Biochemist: The target is a winged helix DNA-binding protein from Actinomycetes, or possibly one domain of it: MSVESRPSPPPAFNEIIHSPVRLRICGLLRNVSELEFAVIRDTLGQSDANLSKNMKVLADAGLVTVRKEASSTRTDARRFTWVSLSAEGRIALEAHLAALARIVEGG

The starting binder is a nanobody, numbered sequentially along its chain: DVQLQESGGGLVQAGGSLRLSCAASGSISSFLLVGWWRQAPGKEREFVARIMRDGDILLADSVKGRFTISIDSAENTLALQMNRLKPEDTAVYYCFALDRGKYWGQGTQVTVSS

Predicted starting complex, target first:
């Protein structure tokens, strides 16, 4: 099964995704099934507070899902927070990218 | 299926230098991002530096001016040049790659003695 070959949904501009931070979050998540909150934060150079705020906006809109788990992969048992694009979020992101492409092309 | 292997760690006196390398089984220049995170005993893993596929580089504030991150395309390796090392740089350093999956190396120990 190939995920790269899925047809694009019709263009639909998404105001929730269309922010500098939230678009970058979605862009990272587009490439993986899930990613640690801390890796997203570090990669984007964001504070915990600002990333949490933007993640909550995406989650409240149903575009991402958050999974928390305790981990003992190191010397302690700590919770890790994992973020994924939801099925709806992946569709919305692709539709948004298609809308942006049409805007740039004058169409 | 990307495999990452770090090398170059060791014991060094404060003020010294080390160069870490990370070899990858896939083309490093094609990954969405590659980078270094580190973990000291009893502490959470912390960001050190990363390069995005478009060439954008970000370093943690604590290492700016002392560390340099680069890709050697001919050797297909990610490098971290660490200068003016401090005891607080002591940690296991992990190579990380994001492509169509996320991949961590096994880590290499860096110990900086005062």
């Amino acid at each position: 099964m190939s995920v790269e070959s899925r047809p694009s949904p019709p263009p639909a501009f998404n105001e929730i995704i269309h922010s500098p931070v939230r678009l970058r979050i979605c862009g990272l998540l587009r490439n993986v099934s899930e990613l640690e909150f801390a890796v997203i934060r570090d990669t984007l150079g964001q504070s915990d507070a600002n990333l949490s705020k933007n993640m909550k906006v995406l989650a409240d809109a149903g575009l991402v899902t958050v999974r928390k788990e305790a981990s003992s992969t190191r010397t302690d048992a700590r919770r890790f927070t994992w973020v994924s694009l939801s099925a709806e979020g992946r569709i919305a992101l692709e539709a948004h990218l298609a809308a942006l492409a049409r805007i740039v092309e004058g169409g | 299926d990307v495999q990452l292997q770090e090398s170059g760690g060791g014991l060094v006196q404060a003020g010294g230098s080390l160069r870490l390398s990370c070899a990858a089984s896939g083309s490093i220049s094609s990954f969405l991002l590659v980078g270094w995170w580190r973990q000291a005993p009893g502490k959470e893993r912390e960001f050190v530096a990363r390069i995005m596929r478009d060439g954008d580089i970000l370093l943690a504030d604590s290492v700016k001016g002392r560390f340099t991150i680069s890709i050697d395309s001919a050797e297909n390796t990610l490098a971290l040049q660490m200068n003016r090392l401090k005891p607080e740089d002591t940690a296991v350093y992990y190579c990380f790659a994001l492509d169509r999956g996320k991949y961590w190396g096994q880590g290499t120990q860096v110990t900086v003695s005062s």

How does it sit?

Structural biologist: Every structure and binding outcome here is a computer prediction, not a measurement. The nanobody uses both loops and framework. Its CDR1 residues Leu32 and Leu33 rest on the target's Asn31 and Thr43, and Arg50 in CDR2 hydrogen-bonds to the Thr43 backbone. In CDR3, Phe96 meets target Val39, Leu98 meets Val32 and Leu35, and Lys102 meets Trp82. Framework residues Trp37 and Phe47 lie against target Asp42, while Glu44 and Arg45 form salt bridges with target Arg78 and Glu36.

Biochemist: Call the best design at any point the reference. If the p.Leu33Phe mutant were built, would it beat the starting reference at binding?

Structural biologist: Probably not; it is predicted to fall far short. Binder Leu33 lies against Thr43 on a target helix, whereas with phenylalanine no reliable binding arrangement emerges. The ring is still hydrophobic, but its shape may not suit the space.

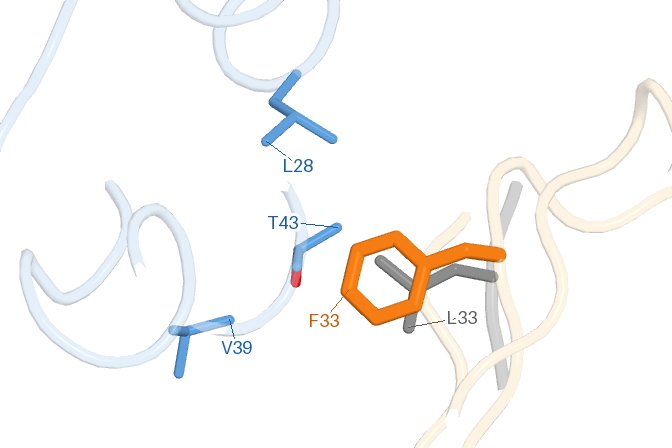
The p.Leu33Phe swap near target Leu28, Val39 and Thr43, with the old side chain gray, the new one orange and target residues blue. Only one of the repeated predictions is pictured each time, with dashes for its possible hydrogen bonds; the discussion ignores those that don't recur across predictions.

Biochemist: What is your best estimate for p.Leu98Phe: does it strengthen, weaken or preserve binding?

Structural biologist: It weakens it greatly, by this estimate. Binder Leu98 nestles against Val32 and Leu35, two greasy residues in a target loop. The mutant has no convincing placement, suggesting that a rigid ring fits them less well.

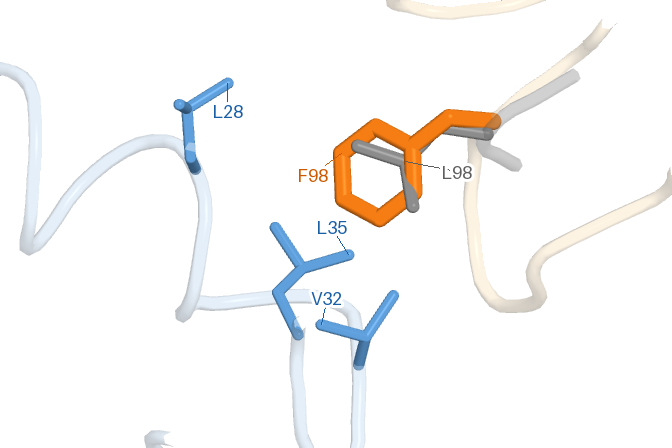
The p.Leu98Phe swap beside target Leu28, Val32 and Leu35.

Biochemist: What happens to affinity with p.Leu33His, p.Leu58Ile and p.Leu98Met together?

Structural biologist: Predicted affinity falls sharply. The leucines facing target Thr43 and the Val32 and Leu35 pair both change, as does Leu58 in CDR2, which only grazes target Asp42, Thr43 and Gly45. The complex becomes uncertain, and no single swap can be blamed.

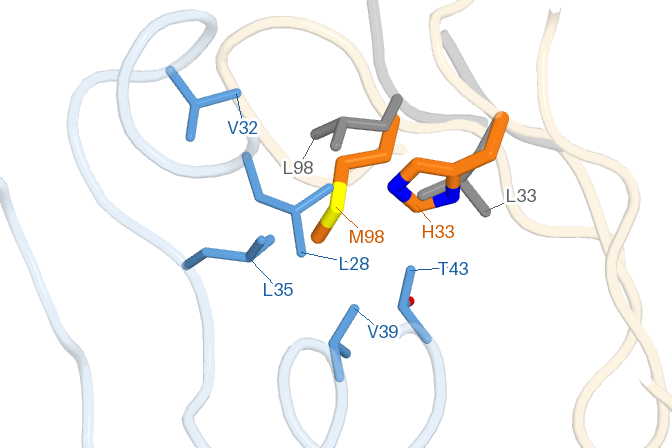
The p.Leu98Met and p.Leu33His swaps overlaid on the reference pose, near target Leu28, Val32, Leu35, Val39 and Thr43.

Biochemist: Evaluate p.Leu33Glu: better binder, worse or equivalent?

Structural biologist: A much worse binder, as modelled, with no dependable docking. A carboxylate replaces the hydrocarbon against target Thr43, and burying an unpaired charge there would probably be costly.

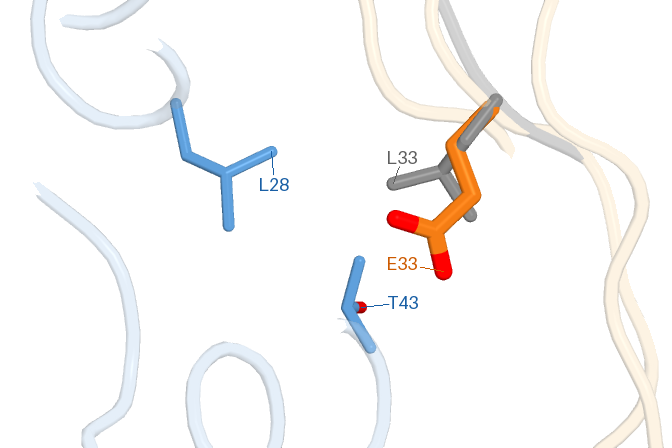
The p.Leu33Glu swap overlaid on the reference pose, near target Leu28 and Thr43.

Biochemist: Does p.Asp99Glu weaken or strengthen the grip?

Structural biologist: It is expected to weaken it severely. Asp99 in CDR3 only brushes target Asn31 and Val32, and glutamate keeps the charge while adding one carbon. Yet the mutant finds no clear seat, which the contacts don't explain.

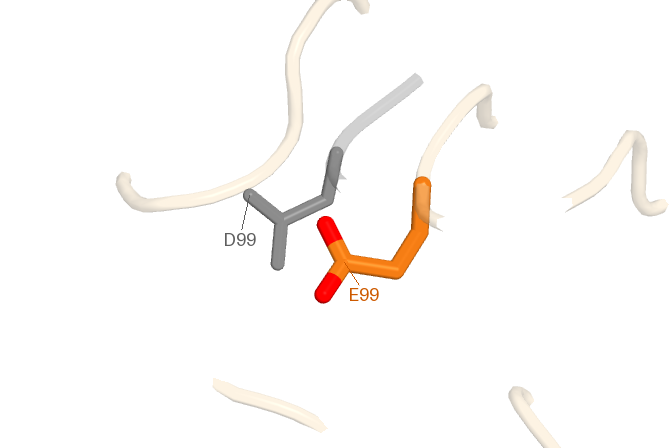
The p.Asp99Glu swap, with no target residue close enough to be drawn.

Biochemist: How does p.Leu98Pro affect affinity?

Structural biologist: Computed affinity decreases steeply, and the binder's placement becomes doubtful. Proline has less reach toward target Val32 and Leu35, and it restricts the backbone, so it may also distort CDR3.

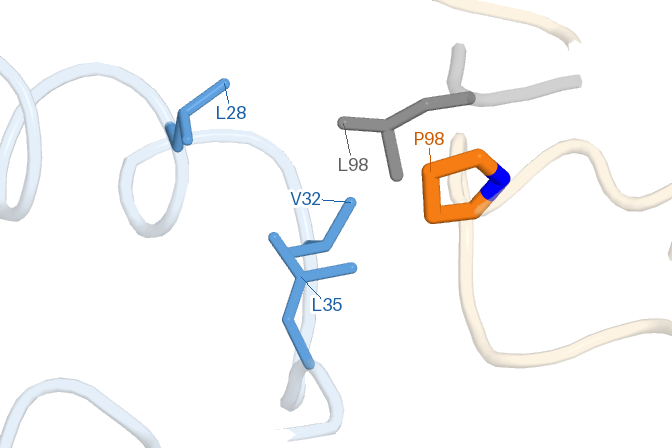
The p.Leu98Pro swap beside target Leu28, Val32 and Leu35.

Biochemist: Would a p.Leu32Phe mutant outperform the reference?

Structural biologist: Most likely, yes, by a wide predicted margin. Binder Leu32 rests only on target Asn31, while phenylalanine spreads across Gly27, Leu28 and Asn31. Glycine has no side chain, which plausibly leaves room for a flat ring. CDR3 gains too: binder Leu98 now also reaches target Leu28 and Asn31, and Gly101 forms a backbone-to-backbone hydrogen bond with Asn31. This mutant becomes the reference.

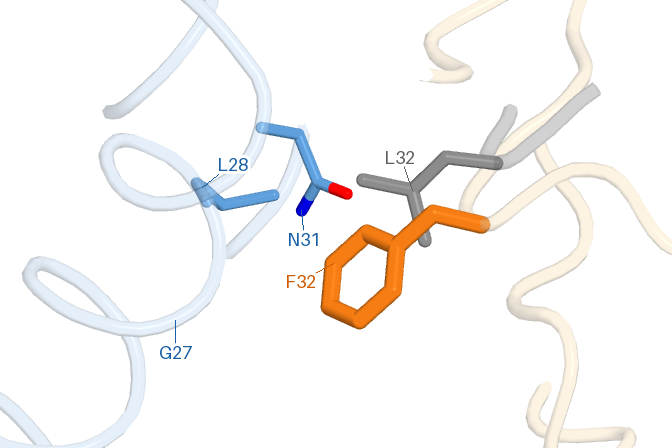
The p.Leu32Phe swap beside target Gly27, Leu28 and Asn31.

Biochemist: What do you estimate for p.Phe32Gln, p.Arg50Gln and p.Arg100Leu combined?

Structural biologist: Binding weakens greatly, by this estimate, with no trustworthy complex. The binder gives up its new ring and the arginine that lies against target Thr43 and bonds to its backbone. Binder Arg100 only skims target Asn31, so the first two swaps are likelier suspects, though neither is isolated.

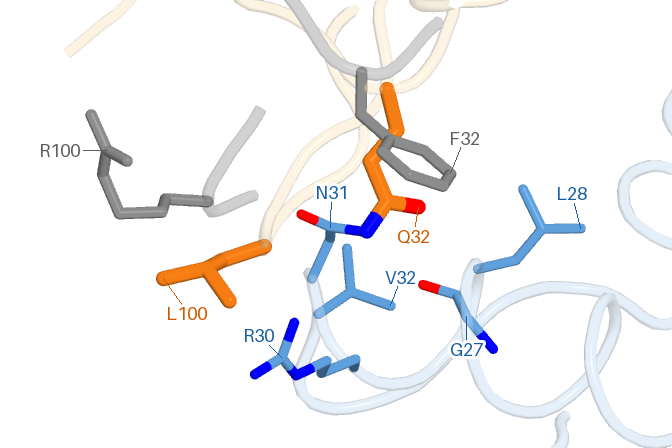
The p.Phe32Gln and p.Arg100Leu swaps overlaid on the reference pose, near target Gly27, Leu28, Arg30, Asn31 and Val32.

Biochemist: What happens to affinity when p.Phe96Trp is introduced?

Structural biologist: It plunges in the prediction. Binder Phe96 presses on Val39 in a target helix, and tryptophan yields no settled arrangement. I infer that the larger double ring is hard to accommodate there.

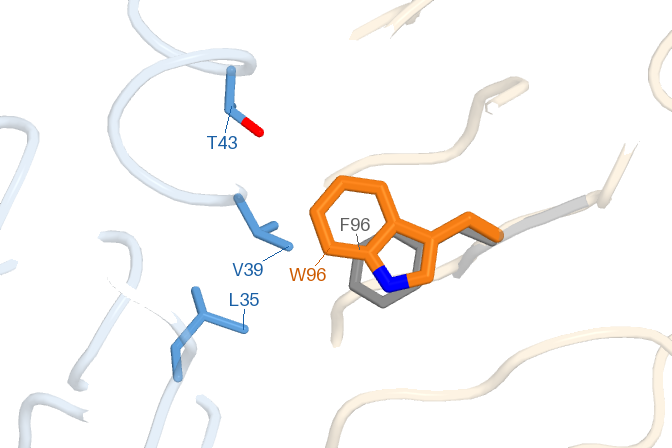
The p.Phe96Trp swap overlaid on the reference pose, near target Leu35, Val39 and Thr43.

Biochemist: Is the mutant with p.Leu98Asn, p.Arg100Leu and p.Gly101Arg better, worse or equivalent?

Structural biologist: Far worse, as computed, and it cannot be placed with confidence. Polar asparagine replaces the leucine touching target Leu28, Asn31, Val32 and Leu35, which could be enough. But binder positions 100 and 101, both beside target Asn31, change too, so the cause stays open.

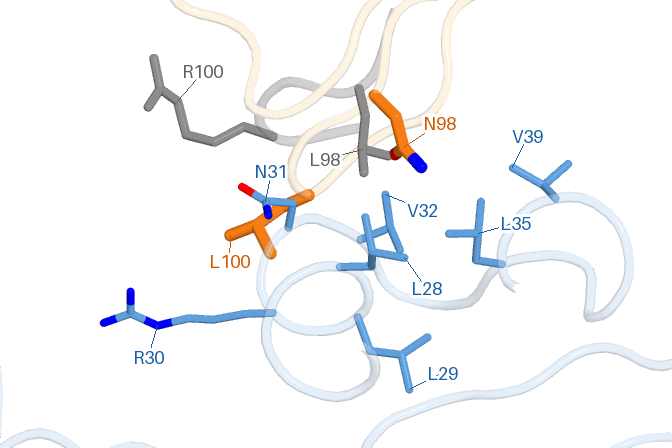
The p.Leu98Asn and p.Arg100Leu swaps overlaid on the reference pose, near target residues including Leu28, Asn31, Val32 and Leu35.

Biochemist: Do p.Phe32Trp, p.Leu33Ile and p.Gly101Tyr tighten or loosen the grip?

Structural biologist: They are predicted to loosen it drastically. Both CDR1 contact residues change shape, and tyrosine replaces the glycine whose backbone bonds to target Asn31. No credible complex remains to show which matters most.

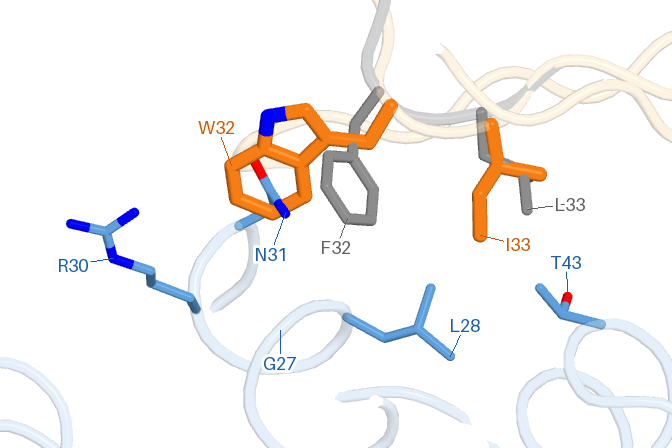
The p.Phe32Trp and p.Leu33Ile swaps overlaid on the reference pose, near target Gly27, Leu28, Arg30, Asn31 and Thr43.

Biochemist: Evaluate the effect of p.Phe96Ser, p.Leu98Phe and p.Lys102Arg on affinity.

Structural biologist: Expected affinity decreases sharply, and the docking is unresolved. Serine removes the ring against target Val39, and phenylalanine at binder position 98 already fares badly alone in the starting design. Binder Lys102 touches target Trp82 and hydrogen-bonds to the Glu34 backbone; whether arginine could do the same is unclear.

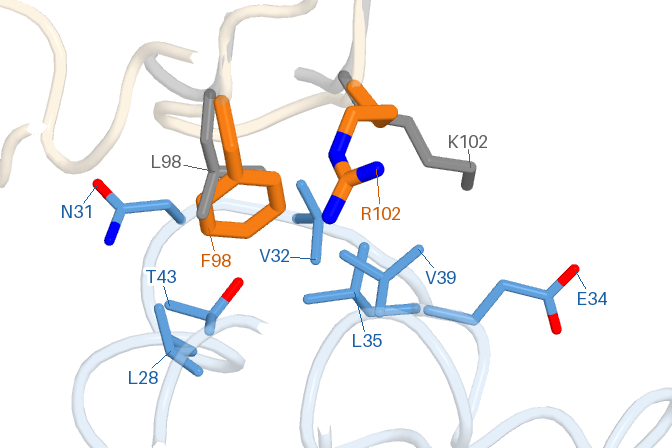
The p.Leu98Phe and p.Lys102Arg swaps overlaid on the reference pose, near target residues including Leu28, Val32, Glu34 and Leu35.

Biochemist: Would p.Leu33Ile on its own beat the reference?

Structural biologist: Probably not; predicted binding falls well short. Isoleucine keeps the contact with target Thr43 and even adds Leu28. Elsewhere, though, binder Trp37 loses its packing against target Val39, Arg45 its salt bridge to Glu36, and Arg50 its packing against Thr43. Branching closer to the backbone may nudge the whole nanobody, so a local gain costs contacts across the interface.

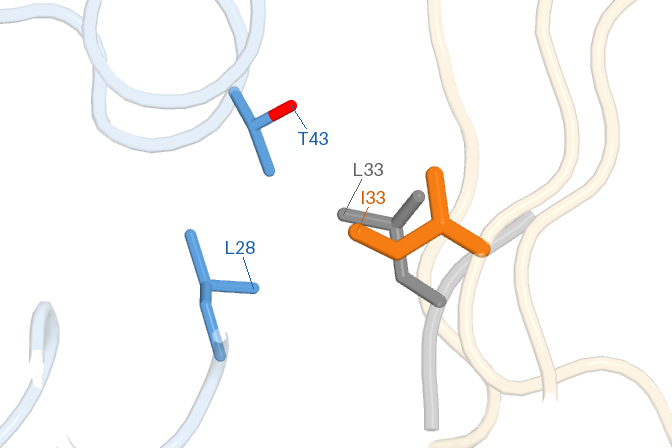
The p.Leu33Ile swap beside target Leu28 and Thr43.

Biochemist: What is your estimate for p.Phe32His, p.Met52Lys and p.Leu58Gln?

Structural biologist: They weaken binding heavily, by this estimate, leaving no reliable fit. Three hydrophobic side chains turn polar or charged: the ring on target Gly27, Leu28 and Asn31, and two CDR2 residues lightly touching target Thr43 and its surroundings. Lost hydrophobic contact is a plausible cause, but I can't apportion it.

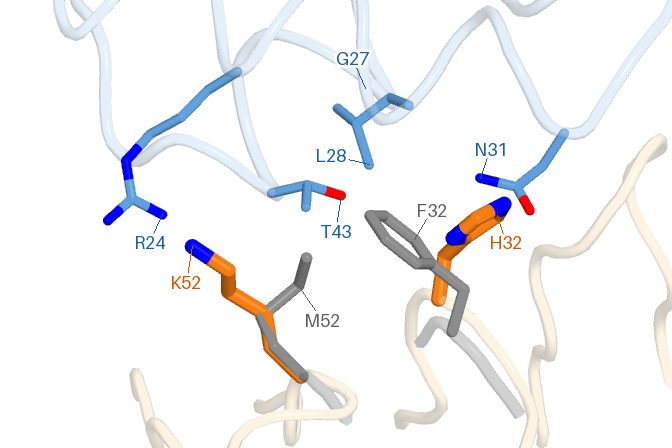
The p.Phe32His and p.Met52Lys swaps overlaid on the reference pose, near target Arg24, Gly27, Leu28, Asn31 and Thr43.

Biochemist: What happens to affinity with p.Phe32Trp alone?

Structural biologist: Modelled affinity falls a long way, and the binding mode becomes uncertain. The surface formed by target Gly27, Leu28 and Asn31 accepts leucine or phenylalanine, but tryptophan seems to exceed the available room.

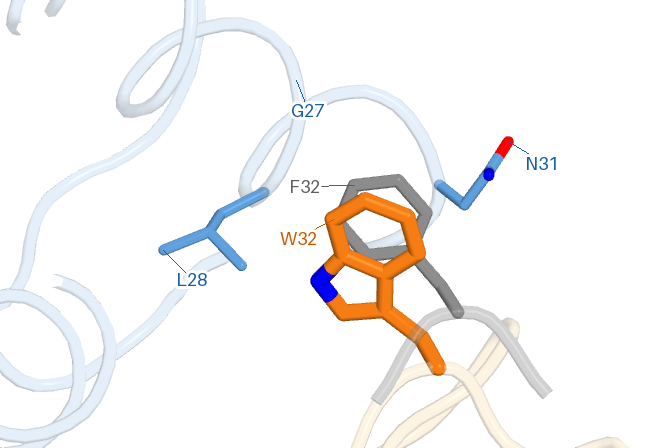
The p.Phe32Trp swap beside target Gly27, Leu28 and Asn31.

Biochemist: Evaluate p.Phe32Leu, p.Gly101Arg and p.Lys102Ser: better, worse or equivalent?

Structural biologist: A better binder, the prediction says, and the new reference. The restored Leu32 touches target Leu28 and Asn31 but not Gly27. Binder Arg101 makes no lasting contact, so the backbone bond to Asn31 goes. Ser102 gives up lysine's bond to target Glu34 and only brushes Leu35 and Trp82. Binder Leu98 also loses target Leu28 and Asn31, while Met52 settles against Thr43.

These are mostly losses, so the contacts don't explain the gain. The CDR3 swaps may favor a useful loop shape, but that is conjecture.

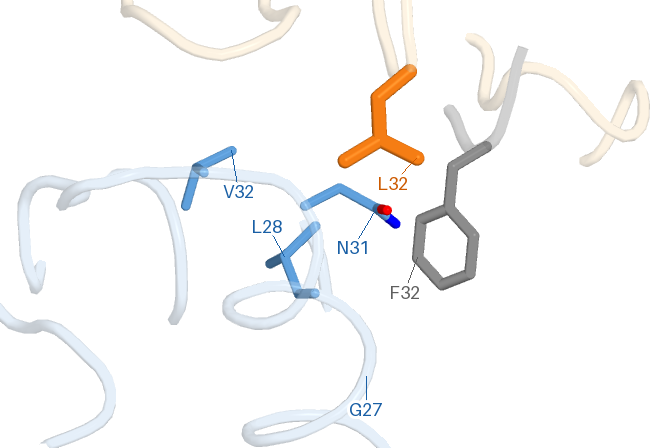
The p.Phe32Leu swap beside target Gly27, Leu28, Asn31 and Val32.

Biochemist: Do p.Arg50Phe, p.Leu58His and p.Ser102Phe weaken or strengthen the grip?

Structural biologist: They weaken it greatly in the model, with no believable placement. Replacing binder Arg50 removes a positive charge close to target Arg24, which might help, but phenylalanine cannot supply a side-chain hydrogen bond to the Thr43 backbone. Rings also arrive at two lightly contacting binder positions, 58 and 102, so that lost bond is only one candidate.

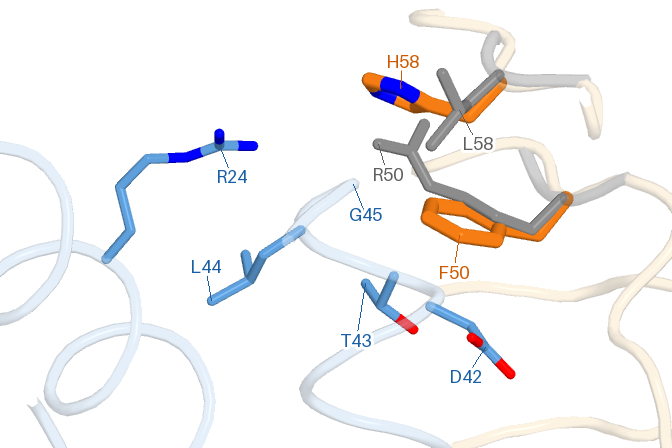
The p.Arg50Phe and p.Leu58His swaps overlaid on the reference pose, near target Arg24, Asp42, Thr43, Leu44 and Gly45.

Biochemist: Which design comes out best overall?

Structural biologist: The reference carrying p.Gly101Arg and p.Lys102Ser: DVQLQESGGGLVQAGGSLRLSCAASGSISSFLLVGWWRQAPGKEREFVARIMRDGDILLADSVKGRFTISIDSAENTLALQMNRLKPEDTAVYYCFALDRRSYWGQGTQVTVSS

Its interface is confidently modelled, and its predicted binding is far better than the start's. With position 32 back to leucine, those two swaps are the only differences, so they share the credit.

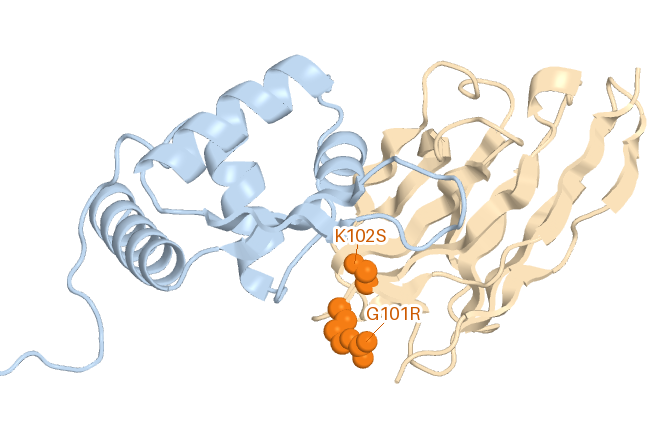
The final complex, with the target pale blue, the binder pale orange and the side chains that differ from the start as orange spheres.

Biochemist: So what does this target want from a binder?

Structural biologist: The predictions favor closely fitted hydrophobic side chains: leucine at binder position 33 against target Thr43, leucine at 98 against Val32 and Leu35, and phenylalanine at 96 against Val39. Position 32, facing target Leu28 and Asn31, takes leucine or phenylalanine. Binder Met52 adds packing on Thr43, as framework Trp37 and Trp104 do on Val39.

The favored design also has polar links, none probed singly: binder Trp37 to target Asp42, Arg45 to Glu36, Arg50 to the Thr43 backbone, and the Arg100 backbone to that of Ser33. Arg101 and Ser102 are favored as a pair, despite making little direct contact.

The predictions argue against tryptophan at binder positions 32 and 96, phenylalanine or proline at 98, and phenylalanine, glutamate or even isoleucine at 33. They also favor keeping Asp99, slight as its contact is. Here, matching shape appears to matter more than adding bulk or contacts.